The target was shikimate kinase from a Porticoccaceae bacterium, an enzyme that phosphorylates shikimate on the route to the aromatic amino acids.

Target sequence: MDEDLDNIEAKKDSIVLIGMPGAGKTTIAPLLAEKLGWSLIDTDDNIETAACKSCQEIVDQYGYLYFRNLEEKELISINLENHVIATGGSAVYSIAGMSHLKSRSMVIFMQISFEDLLHRKLDMKNRGIASKTGQTFHETYLERQPLYHKYADCTVDCSGKSRDQVLNEILDLIES

The starting design was a 74-residue minibinder: SAEAALRRIRELLDRIPGASTEEAIELAKEATFTAWRTMKREGLLGNPAWVRMFNDLMEIHERLWDRLEEERRQ

Predicted complex (target, then binder):
């Protein structure tokens, strides 16, 4: 009787979204958290709150490696119990951070074609990206793709899809 | 062709000085996509001159957005 509440030993305790800035992580994560009845973490928001600076200000003032150190500390500290976690685009550079996340989370790569990402970037105010000095947007995209694939348990192709289509695909993956 | 794409990009950029900032953003966007699609089609993704031009077009687009935001604050 008292053991009929949960049979969830195979169930992951959290969901982590990885992918390029602009792939839709910050749009999908709140919707997914609502559907699951879970809490939401946005790691960039937490970094900005702790630093009292935007991520771009941190990178501009202290450099991208300094930002990645702050990001790694944030990733390692995350409570993985019943959370949906939206990561920054550079989270996958942290071996320790990703190892922590993968220990109790399903890691979902929100994949997007460069052309679709370029459309999104060019249709709105350009957001800064925490990338190496002198590295182009396309070079950053290419460098990160194998890292996203390395850590992903599952991939959802977001190219040409609506918000609702992406959300439903993620929900289907969670039930598989 | 690459040559045709360069002419198209030049035509689009030549229209920017006479355009509203909103129109200029759309012209820069079109030029940026013309460059990207040409680089992909013609095998120029590793070509240094084309890569520089693509990045310059993206910077032009960014500066036009900054200008639009400044105009809206005034």
């Amino acid at each position: 009787m008292d053991e009929d509440l949960d049979n969830i030993e195979a169930k992951k305790d959290s969901i982590v979204l990885i992918g390029m800035p602009g792939a839709g992580k910050t749009t999908i994560a709140p919707l997914l958290a609502e559907k699951l009845g879970w809490s939401l973490i946005d790691t960039d928001d937490n970094i900005e709150t702790a630093a009292c600076k935007s991520c771009q200000e941190i990178v501009d003032q202290y450099g991208y490696l300094y930002f990645r150190n702050l990001e790694e500390k944030e990733l390692i500290s995350i409570n993985l119990e019943n959370h949906v976690i939206a990561t920054g685009g550079s989270a996958v550079y942290s071996i320790a951070g990703m190892s922590h996340l993968k220990s109790r989370s399903m890691v979902i790569f929100m994949q997007i074609s460069f052309e679709d990402l370029l459309h999104r970037k060019l249709d709105m105010k350009n957001r800064g990206i925490a990338s190496k000095t002198g590295q182009t947007f396309h070079e950053t995209y290419l460098e990160r793709q194998p890292l996203y694939h390395k850590y992903a348990d599952c991939t959802v192709d977001c190219s040409g899809k609506s918000r609702d289509q992406v959300l439903n695909e993620i929900l289907d993956l969670i039930e598989s | 062709s690459a040559e045709a794409a360069l002419r198209r990009i030049r035509e689009l950029l030549d229209r920017i000085p006479g355009a509203s900032t909103e129109e200029a953003i759309e012209l820069a966007k079109e030029a940026t996509f013309t460059a990207w699609r040409t680089m992909k089609r013609e095998g120029l993704l590793g070509n240094p001159a084309w890569v520089r031009m693509f990045n310059d077009l993206m910077e032009i687009h960014e500066r036009l957005w900054d200008r639009l935001e400044e105009e809206r604050r005034q």

The site on the target included a helical stretch carrying Phe114, Glu115, Leu118, His119, Lys121, Leu122 and Asp123, followed by Met124, Lys125 and Asn126 in a loop. Loop residue Thr136 and helical residues Phe137 and His138 completed it. The binder faced this surface with its second and third helices.

All structures and effects on binding described here were computed, not measured. Each variant was built on the best design so far, called the baseline, and compared with it. Every swap was made in the binder.

## Variant 1: Phe54Ser

Phe54, in the binder's third helix, rested against the target's Phe114 and Leu118. Replacing it with serine was predicted to be highly damaging. The variant could not be placed reliably on the target, so its contacts were unknown. A small polar side chain probably left uncovered the hydrophobic patch that the ring had filled.

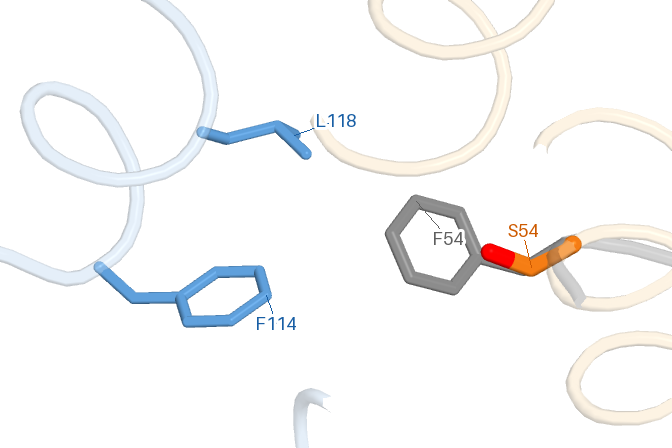
Phe54Ser laid onto the earlier design's pose, with the old side chain in gray, the new one in orange, and the target's Phe114 and Leu118 in blue. Here and below, any dashes link polar atoms that lie close in one sampled model; the text follows the consensus of the predictions, so the two can differ.

## Variant 2: Lys29Arg, Leu45Met and Asp66Glu

Lys29, in the second helix, lay against the target's Leu122 and formed a salt bridge with Asp123. Leu45, in a loop, only grazed the target's His138, as did third-helix Asp66 with Lys125. The variant scored far below the baseline and had no dependable binding geometry. All three swaps kept their chemical class, so altered length or shape may have mattered, but none could be singled out.

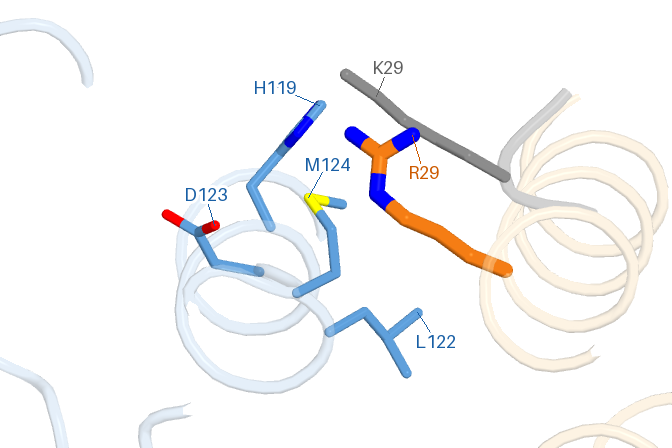
Lys29Arg beside the target's His119, Leu122, Asp123 and Met124.

## Variant 3: Arg37Gly, Asp66His and Glu69Asp

Second-helix Arg37 formed a salt bridge with the target's Glu115. In the third helix, Asp66 brushed the target's Lys125, while Glu69 lay against that lysine and paired with its charge. The calculation disfavored the combination and left its placement uncertain. Glycine removed a charged partner and tends to destabilize helices, while the other swaps offered Lys125 less negative charge and a shorter reach. Any of these could have contributed.

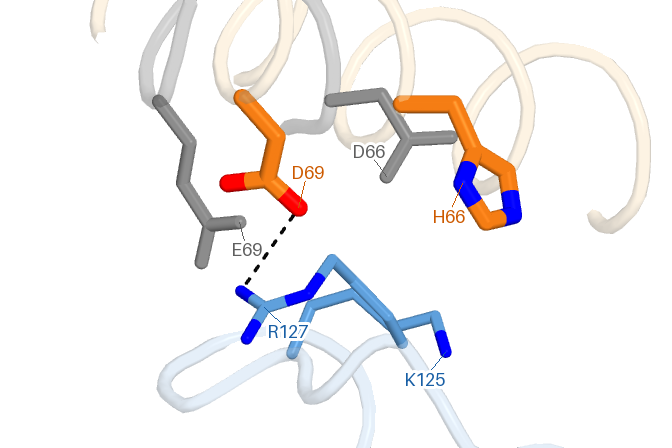
Glu69Asp and Asp66His near the target's Lys125 and Arg127.

## Variant 4: Glu62Tyr, Trp65Asp and Glu69Val

These third-helix positions all faced the target's loop. Glu62 hydrogen-bonded to Asn126, Trp65 lay across Met124 and Lys125, and Glu69 formed its salt bridge with Lys125. The modelled interface deteriorated sharply, and no trustworthy pose emerged. Losing a broad aromatic surface along with two polar partners plausibly loosened the hold on the loop, though the effects could not be separated.

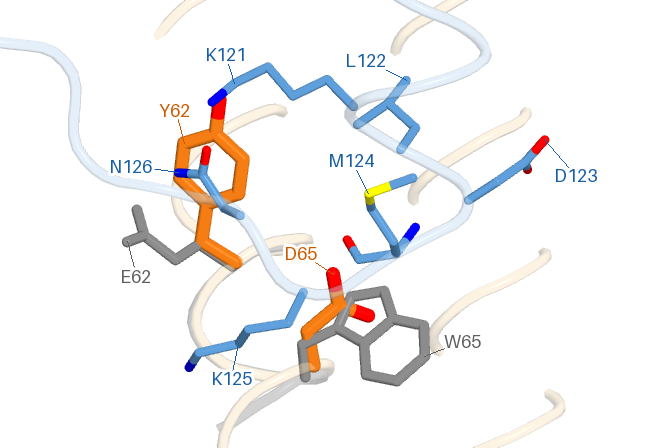
Glu62Tyr and Trp65Asp laid onto the earlier design's pose, beside target residues Lys121 through Asn126.

## Variant 5: Thr32Ser

Thr32, in the second helix, touched the target's Leu122. With serine there, the design scored below the baseline, and its position on the target was unresolved. Serine lacks only threonine's methyl group, which suggested that even this small nonpolar surface was useful beside the leucine.

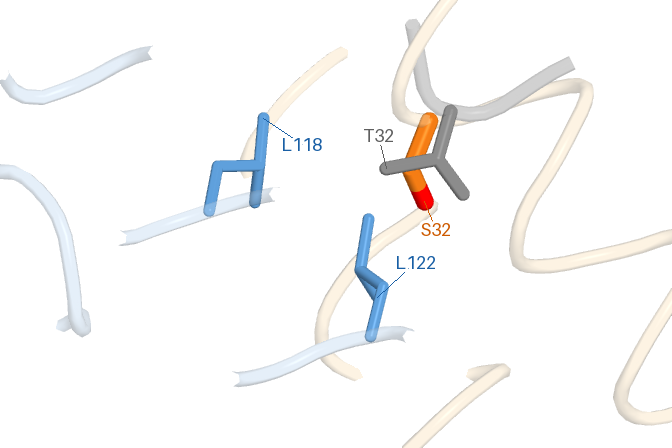
Thr32Ser with the target's Leu118 and Leu122.

## Variant 6: Arg37Glu, Glu62Gly and Glu69Arg

Arg37 and Glu69 formed salt bridges with the target's Glu115 and Lys125, respectively, and Glu62 hydrogen-bonded to its Asn126. This set was strongly disfavored by the calculation, which found no convincing arrangement of the complex. Both charge reversals would have set like charges face to face, and glycine removed a hydrogen-bonding side chain. Repulsion was a reasonable suspect, but neither reversal was tested alone.

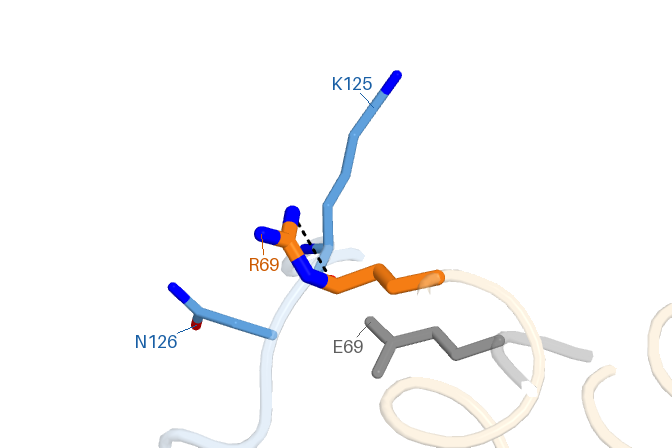
Glu69Arg near the target's Lys125 and Asn126.

## Variant 7: His61Phe

His61, in the third helix, touched the target's Leu122 and hydrogen-bonded to its backbone. The swap to phenylalanine was predicted to be damaging.

The new ring still touched Leu122 but could not form the hydrogen bond. Binder Trp65 lost contact with Met124, and Glu69 lost its hold on Lys125. New salt bridges, from binder Lys40 to Glu115 and from Glu62 to Lys121, evidently did not compensate. A bulky nonpolar ring seemed ill suited to a spot beside exposed backbone.

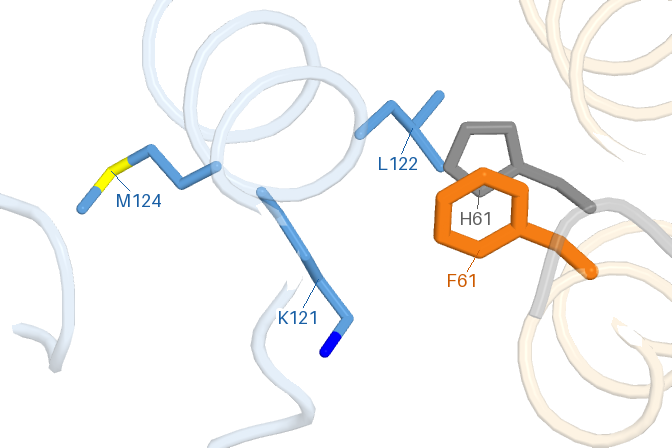
His61Phe with the target's Lys121, Leu122 and Met124.

## Variant 8: Phe54Trp

The ring of Phe54, which met the target's Phe114 and Leu118, was enlarged to an indole. The variant scored below the baseline and could not be docked with confidence. Tryptophan may have been too large for the space. Since serine had fared worse still, the position appeared to need hydrophobic bulk of about phenylalanine's size.

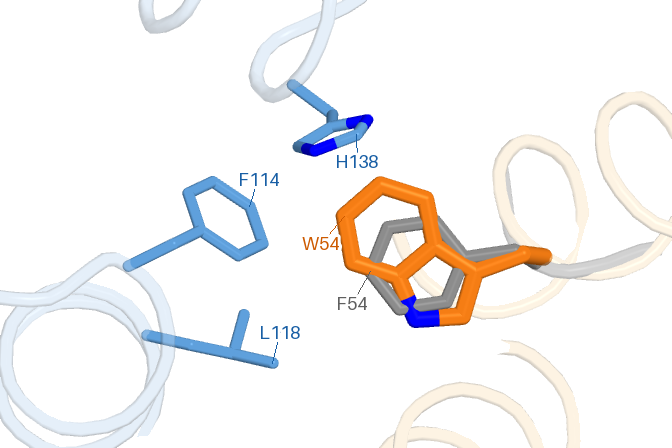
Phe54Trp with the target's Phe114, Leu118 and His138.

## Variant 9: His61Asn

His61, with its side-chain contact and backbone hydrogen bond to the target's Leu122, was replaced by asparagine. The modelled interface improved greatly, and this variant became the baseline.

Asn61 still touched Leu122, although its own hydrogen bond to that backbone appeared only in later models. Binder Trp65, one helical turn away, gained a hydrogen bond to the Leu122 backbone and a contact with Asp123. The shorter polar side chain may have let the tryptophan settle closer, a reminder that a swap can act through a neighbor.

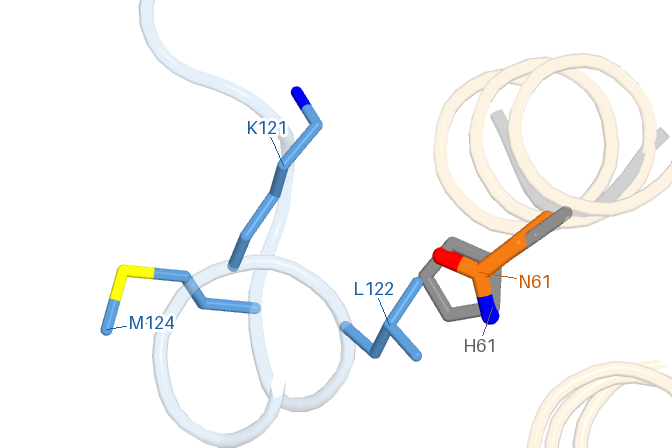
His61Asn with the target's Lys121, Leu122 and Met124.

## Variant 10: Trp65Ile

Trp65 now spanned the target's Asp123, Met124 and Lys125 while hydrogen-bonding to the Leu122 backbone. Isoleucine in its place scored far below the baseline. It reached only Leu122, and a salt bridge that binder Asp66 made with Lys125 in the baseline disappeared. Hydrophobicity alone was apparently insufficient, since isoleucine has neither the indole's breadth nor its hydrogen-bond donor.

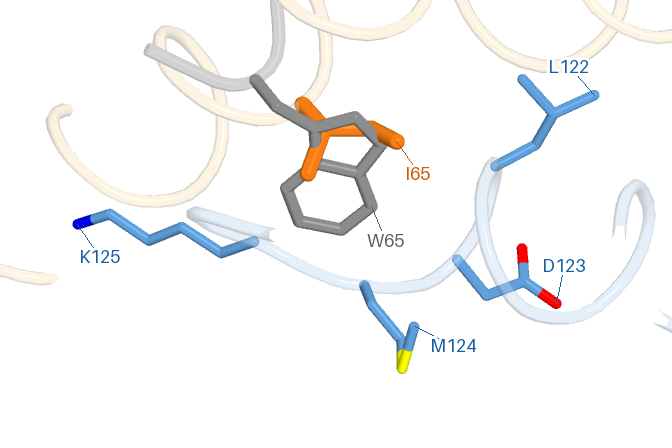
Trp65Ile beside the target's Leu122, Asp123, Met124 and Lys125.

## Variant 11: Phe33Leu

In the baseline, second-helix Phe33 contacted the target's Glu115, Leu118, His119 and Leu122. Leucine was predicted to be advantageous, and the swap was carried forward.

Leu33 kept the contacts with Leu118, His119 and Leu122 but no longer touched Glu115, while binder Lys29 came to rest against Asp123. The smaller side chain may have fitted better between the target's leucines without crowding the charged glutamate.

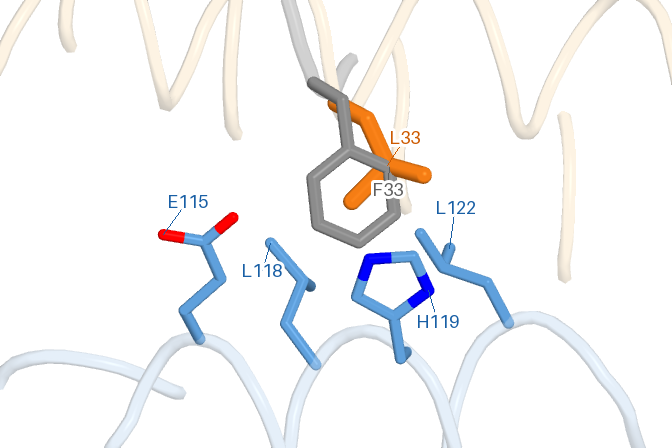
Phe33Leu with the target's Glu115, Leu118, His119 and Leu122.

## Variant 12: Trp36Tyr

Trp36, in the second helix, covered the target's Phe114, Glu115, Leu118 and His138. With tyrosine, the modelled interface deteriorated. Tyr36 retained the other partners but lost His138, although binder Met58 picked up a contact with Lys121. The single ring was probably too small to bridge from the target's main helical stretch to that histidine.

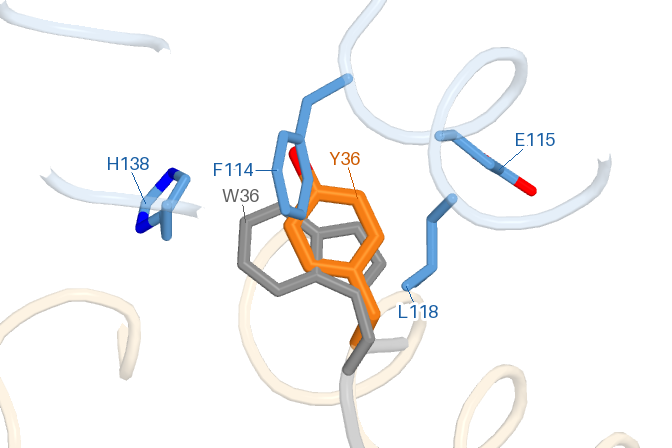
Trp36Tyr with the target's Phe114, Glu115, Leu118 and His138.

## Variant 13: Trp65Lys

Trp65, which hydrogen-bonded to the target's Leu122 backbone and lay along Asp123 through Lys125, was changed to lysine. The calculation disfavored this swap, though less heavily than isoleucine.

Lys65 hydrogen-bonded to the backbone of Lys121 and Met124 and touched Met124. Binder Met58 gained a contact with Lys121, but the salt bridge from Asp66 to Lys125 was lost again. Lysine seemed to replace the indole's polar role in part, without supplying its flat surface.

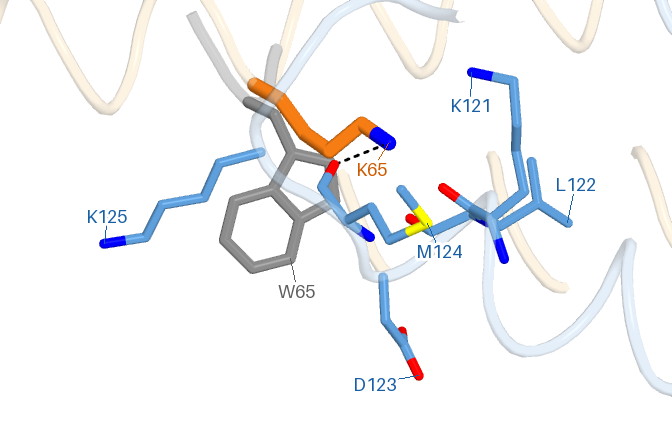
Trp65Lys beside target residues Lys121 through Lys125.

## Variant 14: Asn61Gln

In the current baseline, Asn61 touched the target's Leu122 and hydrogen-bonded to its backbone. Lengthening it by one methylene to glutamine was predicted to be severely damaging.

Gln61 kept both interactions. Elsewhere, binder Lys29 lost its close contact with Asp123 and Met58 gained one with Lys121, changes too modest to explain the drop. Asparagine was the smallest residue tried here and the most favored, so space may have been tight.

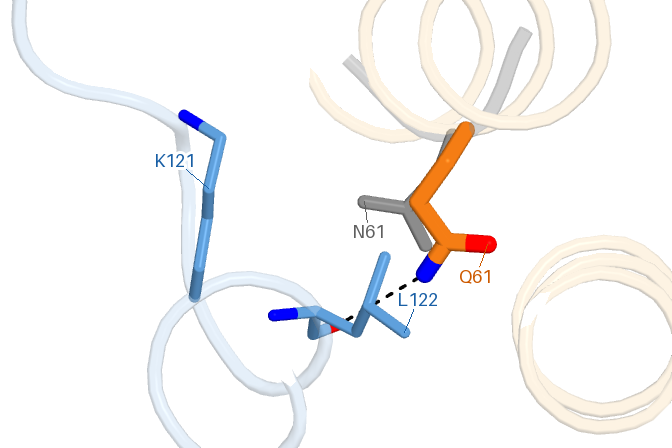
Asn61Gln with the target's Lys121 and Leu122.

## Variant 15: Arg67Glu

Arg67, in the third helix, had no persistent contact with the target. Reversing its charge was predicted to be tolerated: the variant scored about level with the baseline, which was retained. Glu67 also stayed clear of the target, probably explaining why the charge mattered so little.

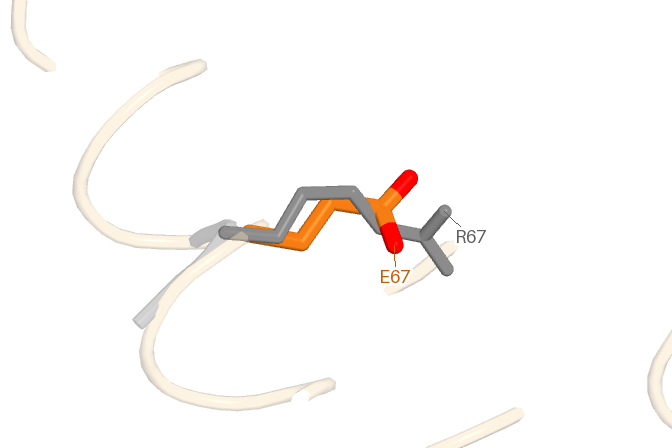
Arg67Glu, with no target residue close enough to be drawn.

## Variant 16: Leu27Met, Lys40Glu and Met58Ile

Neither Leu27 nor Lys40, both in the second helix, made lasting contact with the target. Third-helix Met58 touched the target's Leu118 and Phe137. The combination scored above the baseline and replaced it.

Met27 remained away from the target, Glu40 sat near the like-charged Glu115, and Ile58 kept only the Leu118 contact. These contacts did not explain the gain, and no single swap could be credited.

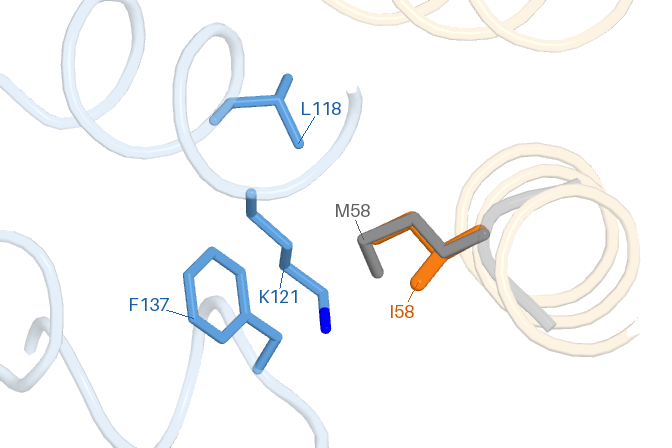
Met58Ile with the target's Leu118, Lys121 and Phe137.

## The final design

Variant 16 was the best design overall, carrying Leu27Met, Phe33Leu, Lys40Glu, Met58Ile and His61Asn. It scored far above the start, and its interface was predicted with confidence.

Final sequence: SAEAALRRIRELLDRIPGASTEEAIEMAKEATLTAWRTMEREGLLGNPAWVRMFNDLIEINERLWDRLEEERRQ

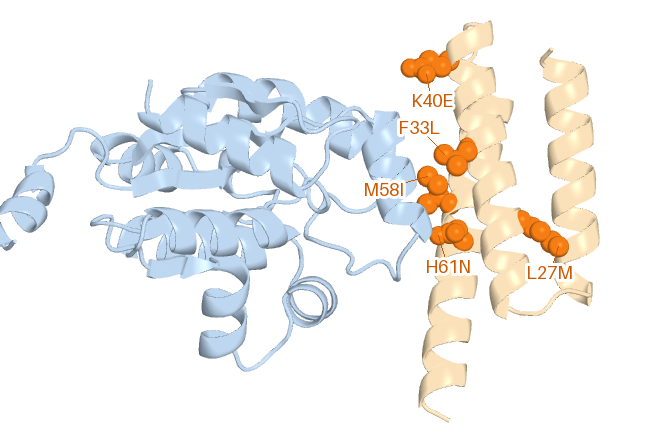
The final complex, with the target in pale blue, the binder in pale orange, and side chains that differ from the start as orange spheres.

## What the target wanted from a binder

The predictions favored closely fitted nonpolar side chains around the target's Phe114, Leu118 and Leu122. On the binder, that meant phenylalanine at 54, tryptophan at 36 to reach His138, leucine over phenylalanine at 33, and threonine over serine at 32. Isoleucine at 58 also met Leu118, though it was never tested alone.

Beside the exposed backbone of the target's Leu122, the calculations favored a short polar asparagine at 61 together with tryptophan at 65, which supplied both a hydrogen bond and broad cover along the loop.

Around the rim, the best model paired binder Lys29 with Asp123, Arg37 with Glu115, Glu62 with Lys121, and Asp66 with Lys125, with Glu69 also touching that lysine. These positions changed only in groups, so keeping their charges was the cautious reading, although like charges near Glu115 and Asp123 did persist in the final design.

The predictions argued against shrinking the aromatic residues at 36, 54 and 65, enlarging those at 54 or 61, and removing or reversing several charged partners at once.